Minibinder design against a Y4mF family regulator from Kribbella

The starting design is an 85-residue minibinder that meets its target, a Y4mF family transcriptional regulator from Kribbella, with two strands and two helices. These structures and binding outcomes are computational estimates, and none has been measured.

Target sequence: MEIRSAHDLGAAVRQARARRRLTQEQLAREAGVSREWLIRLERGHARLELQLVLNTLAAAGLTLLVSDDDAATEDPTETAWEEVFSPLTAREPEHRRAVDG

Starting binder: SSPPEYPANINLKIKDENGGISYFRMNPAQMSKEEAELLLSIVEYLLEKYKDKPESKTYIRLLRYRADLKYVLLEYYGVDVDEQQ

Computed backbone of the complex, before any changes:
């Protein structure tokens, strides 16, 4: 699964919870968060406390790792995208960023 | 000048207990303020975790991620995470 947003992060947590056959209430209890807090995380809210996010990942059986150059070779889609669109992205003038050039 | 993938995607992983991997591919210039703040918190957590290996590729990449996230928060959203507003 690729995580491109807080919504995708929430989906990853939901899938891990479903794999363990836990309800939201059960996972929330194991993570030490309220059920409402977990619903916000699973819906893709990003205004969340880091420690509670980490506790929820652990309770869902997820481990956070750093992706380095080796991860790029493990993901041919990422490498292919970077090579394919690089010439095109050099021509993006009028977006939301005034200070980036 | 504008680099081709500026700013670059932030690449992290989440590994499940069965060996399955989910890949973070979040671009700091396209995320919301709240997403950037959350991801900065994650990157700072990882920097603390890897602080005993400051010359590693992992640590150096995390430093770049932190710099990119702080830049976006300040320039796009006016948020100075070092408490300078």
């Amino acid at each position: 699964m690729e995580i491109r947003s807080a919504h995708d992060l929430g989906a990853a947590v939901r899938q891990a919870r479903a794999r363990r056959r836990l309800t939201q209430e059960q996972l929330a209890r194991e993570a030490g968060v309220s059920r409402e807090w977990l619903i916000r995380l699973e819906r893709g809210h990003a205004r969340l406390e880091l420690q509670l996010v980490l506790n929820t990942l652990a309770a869902a059986g997820l481990t956070l790792l750093v992706s380095d150059d080796d991860a790029a070779t493990e993901d041919p889609t990422e490498t292919a995208w970077e090579e394919v669109f690089s010439p095109l992205t050099a021509r993006e003038p009028e977006h939301r960023r005034a200070v980036d050039g | 000048s504008s680099p081709p993938e500026y700013p670059a995607n932030i690449n992290l992983k989440i590994k499940d207990e069965n060996g399955g991997i989910s890949y973070f591919r979040m671009n700091p210039a396209q995320m919301s303020k709240e997403e950037a703040e959350l991801l900065l918190s994650i990157v700072e957590y990882l920097l603390e975790k890897y602080k005993d290996k400051p010359e590693s590729k992992t640590y150096i990449r995390l430093l770049r991620y932190r710099a990119d996230l702080k830049y976006v928060l300040l320039e796009y959203y006016g948020v100075d995470v070092d408490e300078q507003q």

The binder's first strand forms backbone hydrogen bonds with target T63, L65 and S67, and its second does so with target M1 and I3. Its first helix lies across target A6, A46, L50, L54 and L64, while its second reaches target V66. Each round is compared with the parent sequence, the best design up to that point.

Round 1. The binder changes from K to Y at position 49 and K to H at position 57. K49, in the first helix, only grazes target L64, and K57, in the second, has no lasting target contact. Predicted affinity holds steady, and the parent sequence stays. In a shifted pose Y49 rests on target S86 and P87, with no apparent net benefit, while H57 finds no partner.

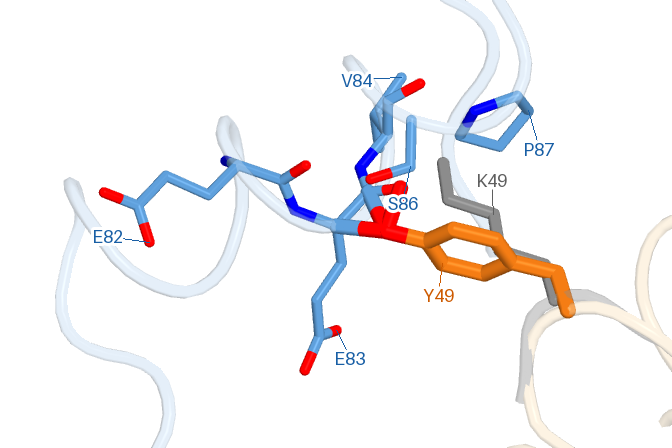
K to Y at position 49 near target E82, E83, V84, S86 and P87, with the old side chain gray, the new one orange and target residues blue. Only one of the repeated predictions is pictured each time, with dashes for its possible hydrogen bonds; the description keeps to bonds found in a majority of the models.

Round 2. E changes to K at position 35 in the first helix. E35 sits against target S5, A6 and A46 and hydrogen-bonds to the backbone of A6. Predicted affinity decreases sharply, and the change is dropped. The variant cannot be placed with confidence. Glutamate can accept a hydrogen bond from a backbone NH and lysine cannot, which may explain the loss.

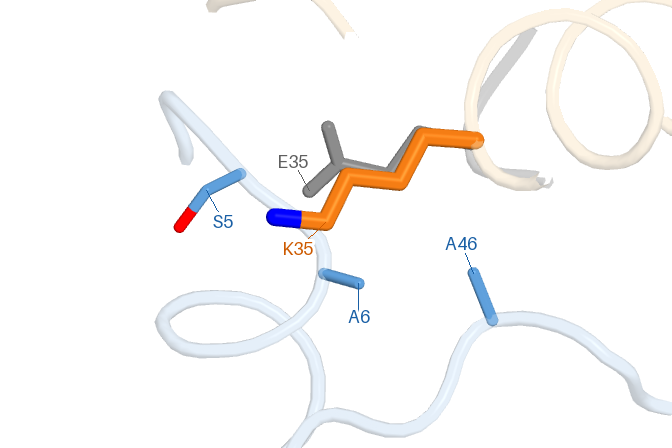
K to replace E at position 35, overlaid on the earlier pose beside target S5, A6 and A46.

Round 3. R changes to S at position 25 in the second strand. R25 lies against target E2, forms a salt bridge with it, and pairs with target I3 through the backbone. There is no real change in predicted affinity, so the parent sequence stands. S25 keeps only the backbone bond, and binder I14 reaches target I3 as the pose shifts. The salt bridge seems dispensable.

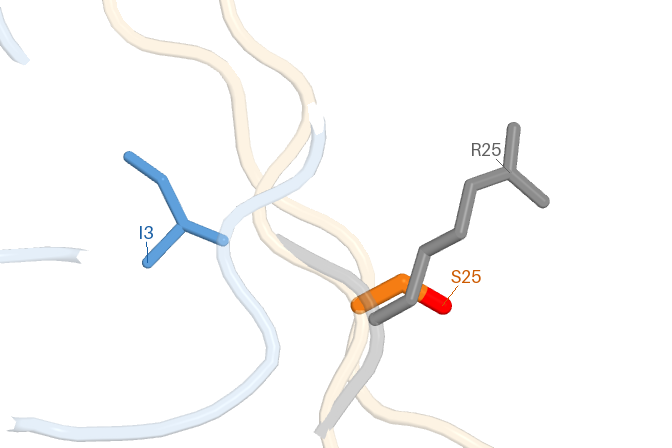
R to S at position 25, with target I3.

Round 4. This round combines L to S at position 12 with R to K at position 25. L12, in the first strand, touches target V66, and R25 engages target E2 and I3. A large decrease in predicted affinity follows, and neither change is kept. No reliable pose emerges. Since position 25 tolerates serine, losing the hydrophobic L12 is the likelier cause, though the pair does not isolate it.

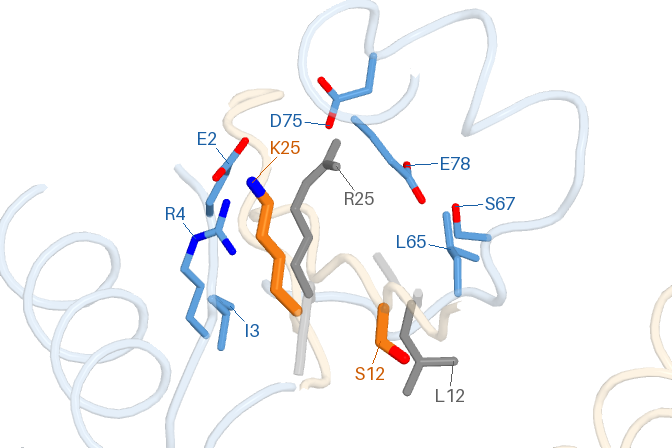
L to S at position 12 and R to K at position 25 on the earlier pose, near target E2, I3, R4, L65 and S67.

Round 5. L changes to F at position 46 in the first helix, where leucine contacts target L64 and V66. Predicted affinity increases greatly, making this the new parent sequence. F46 spans target L64, L65 and V66. The pose adjusts so that binder I14 meets target I3, binder F24 meets target L64, and binder T58 gains a backbone hydrogen bond involving target D68. The larger ring probably fills the space over this hydrophobic strand more completely.

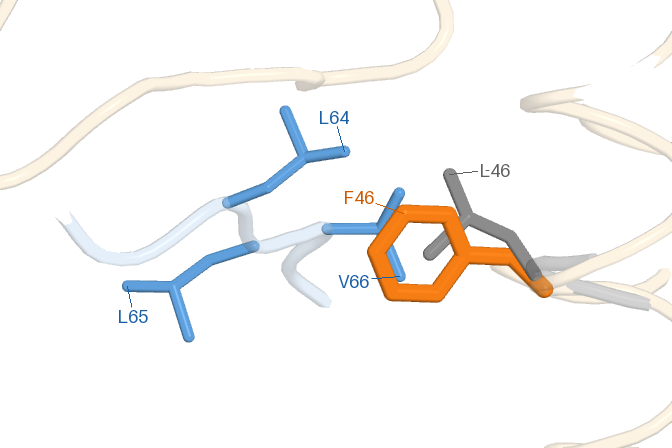
L to F at position 46, with target L64, L65 and V66.

Round 6. I changes to L at position 21, a second-strand residue that just brushes target M1. Predicted affinity is essentially level, and I21 stays. The pose moves, but L21 is equally peripheral, so its different branching likely matters little.

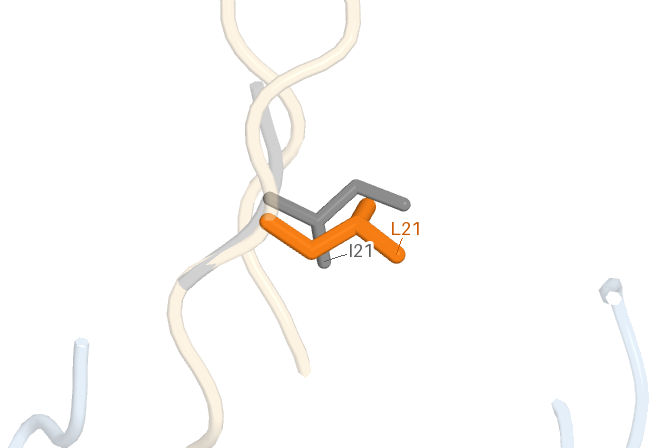
I to L at position 21, with no target residue near enough to draw.

Round 7. The changes are E to L at position 5 and S to I at position 22. E5 is a loop residue with no stable target contact, while S22, in the second strand, touches target M1 and I3. Predicted affinity increases, and both changes enter the parent sequence. L5 remains unengaged, and I22 keeps both partners. The shifted pose loses the backbone bond from binder N11 to target S67 and the contacts of binder I14 with target I3 and L57. Isoleucine favors strands and plausibly suits its nonpolar neighbors, but neither change can be credited alone.

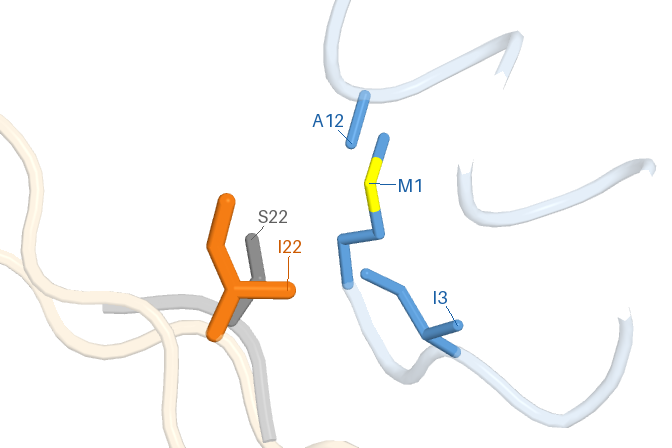
S to I at position 22, with target M1, I3 and A12.

Round 8. L changes to F at position 12, which now touches target L64 and V66. The swap leaves predicted affinity about where it was and is not retained. F12 also reaches target L65, and binder D16 forms a salt bridge with target R19 as the pose shifts. There appears to be room for a ring, although leucine serves as well.

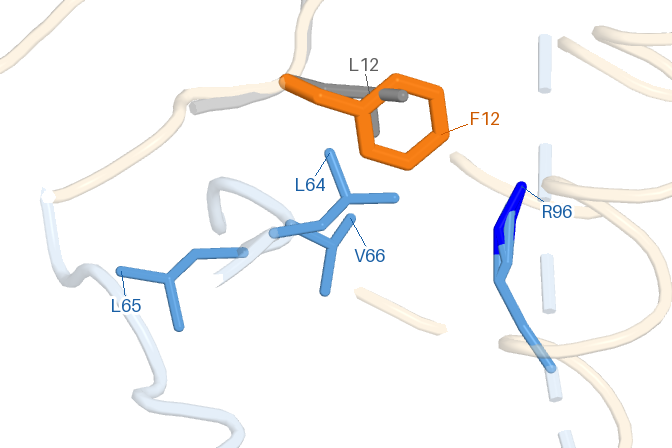
L to F at position 12, with target L64, L65, V66 and R96.

Round 9. K changes to R at position 15 in the first strand. K15 makes a backbone bond with target T63 and leans on target L65. With predicted affinity little altered, the parent sequence stays. R15 preserves both interactions despite a pose shift, probably because either long side chain can lie along the leucine.

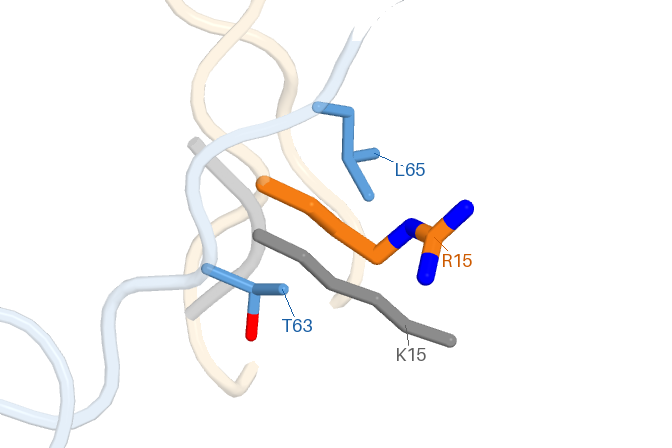
K to R at position 15, with target T63 and L65.

Round 10. D changes to N at position 16 and E to Y at position 17. D16, ending the first strand, only skims target G61 and L62. E17, in the following loop, forms a salt bridge with target R20 and a backbone bond with target G61. Predicted affinity decreases steeply, and the pair is discarded. In the altered pose N16 touches target L62, Y17 lies against target R20 and G61 with its backbone bond intact, and binder Y23 gains a backbone bond to target M1. The salt bridge is gone. Removing two negative charges near target R19 and R20 is a plausible cause, but their separate effects are unknown.

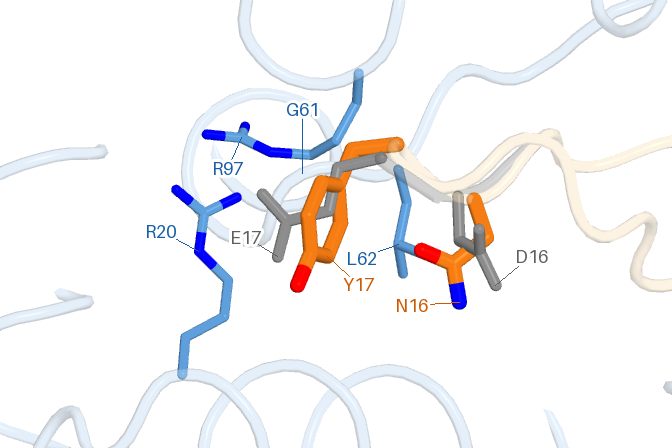
D to N at position 16 and E to Y at position 17, with target R20, G61, L62 and R97.

Round 11. L changes to V at position 12, where leucine covers target L64 and V66. The result is a marked decrease in predicted affinity, so L12 remains. V12 reaches only target L64. New contacts from binder Y23 to target M1 and binder E35 to target S5 do not compensate. Alongside the phenylalanine and serine variants, this suggests the position needs a hydrophobic side chain long enough to reach target V66.

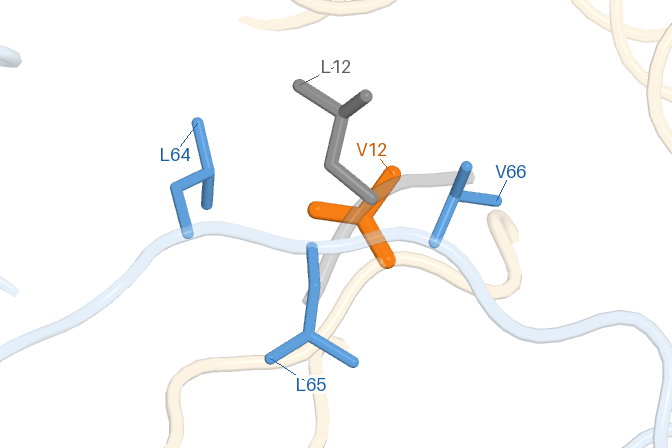
L to V at position 12, with target L64, L65 and V66.

Round 12. F changes to M at position 24 in the second strand, where the ring rests on target I3. Predicted affinity increases, and M24 joins the parent sequence. Methionine touches the same residue, so the contacts do not explain the gain. Its flexibility may allow a closer fit.

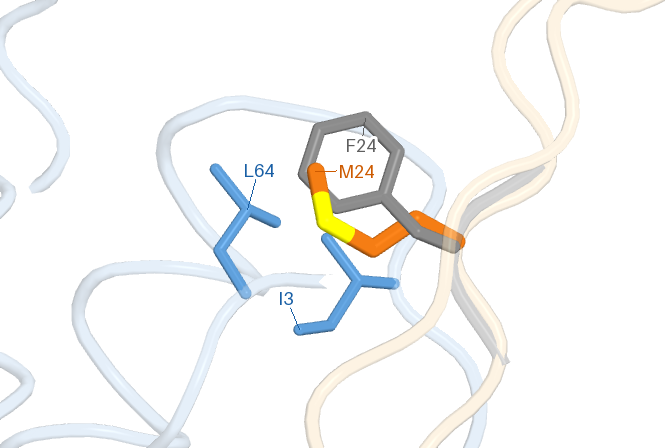
F to M at position 24, with target I3 and L64.

Round 13. E changes to I at position 35. E35 contacts target A6 and A46 and hydrogen-bonds to the A6 backbone. Predicted affinity decreases heavily, and the parent sequence keeps E35. I35 touches target S5, A6 and L48 but cannot make the hydrogen bond. The pose rearranges, with binder L38 reaching target L48, while binder E34 leaves target A46 and binder Y45 leaves target L54. As with lysine, the missing hydrogen-bond acceptor is a likely cause.

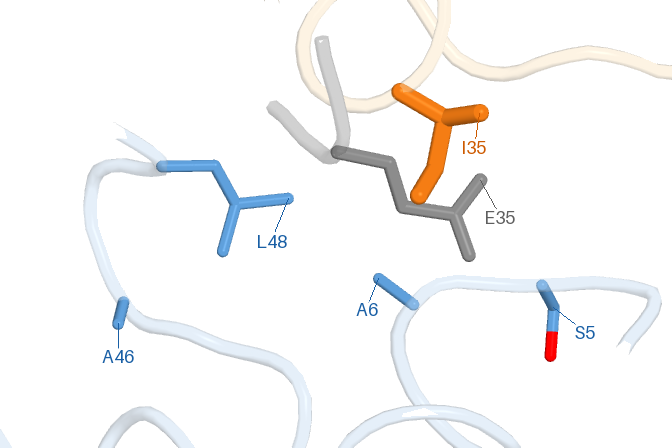
E to I at position 35, with target S5, A6, A46 and L48.

Round 14. A changes to N at position 36, a first-helix site with no persistent target contact. Predicted affinity hardly moves, and A36 stays. N36 is also unengaged, which may explain the tolerance. A pose shift brings binder M26 to target I3 and gives binder R61 a salt bridge with target D70, without evident benefit.

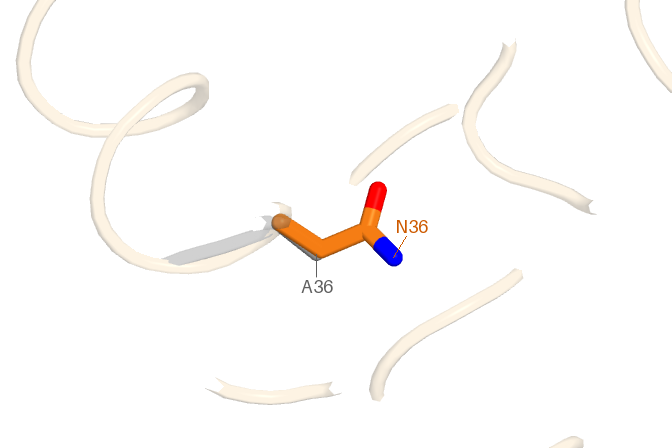
A to N at position 36, with no target residue in drawing range.

Round 15. R to S at position 25 is paired with K to F at position 57. R25 holds its salt bridge with target E2 and backbone bond with target I3, while K57 has no regular partner. Predicted affinity remains comparable, and neither change is adopted. The pose shifts, S25 retains just the backbone bond, and F57 stays unengaged. Again the salt bridge looks optional.

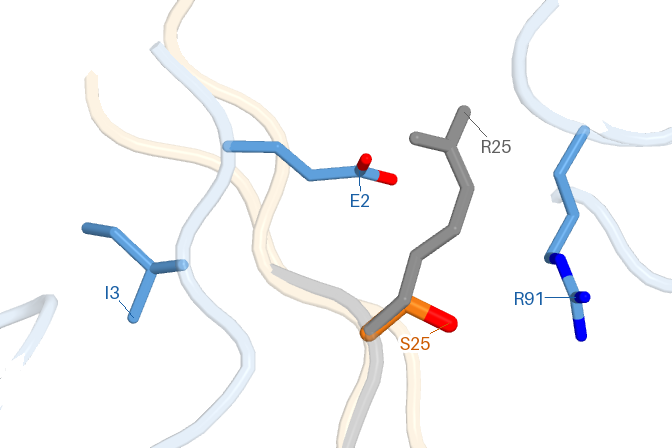
R to S at position 25, with target E2, I3 and R91.

Round 16. D changes to A at position 68 in the second helix, where it makes no consistent target contact. Predicted affinity is effectively unchanged, as is the parent sequence. The pose shifts, but the alanine also lacks a partner, suggesting that this charge contributes little.

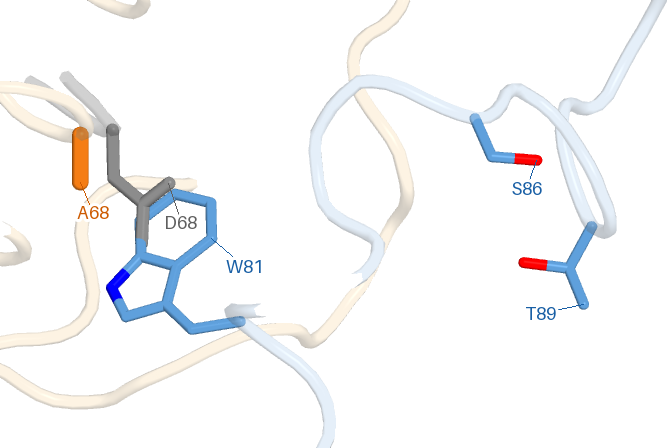
D to A at position 68, with target W81, S86 and T89.

The best design overall comes from round 12 and carries L5, I22, M24 and F46. Its interface is modelled with confidence, and its predicted affinity is far above that of the starting design.

Final binder: SSPPLYPANINLKIKDENGGIIYMRMNPAQMSKEEAELLLSIVEYFLEKYKDKPESKTYIRLLRYRADLKYVLLEYYGVDVDEQQ

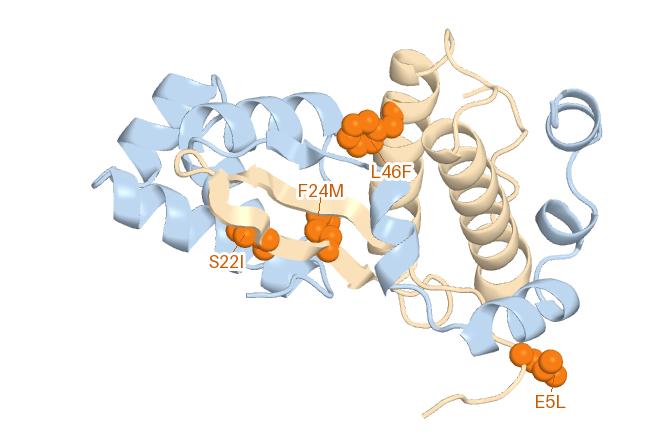
The final complex, with the target pale blue, the binder pale orange and side chains that differ from the start as orange spheres.

For this target, the predictions favor backbone pairing along target T63 to L65 and at target I3, supported by well-fitted hydrophobic side chains. Over target L64 and V66, they prefer phenylalanine at binder position 46 and leucine or phenylalanine at position 12. Beside target I3, they favor methionine at binder position 24 and isoleucine at position 22, the latter tested only together with L5. Among polar residues, they support keeping binder E35 for its bond to the target A6 backbone, and the acidic binder pair D16 and E17 near target R19 and R20. Binder positions 15, 21, 25, 36, 49, 57 and 68 tolerate most of the substitutions tried, with lysine at 25 unresolved. The changes predicted to cost most are shortening position 12, replacing E35 with lysine or isoleucine, and neutralizing positions 16 and 17 together.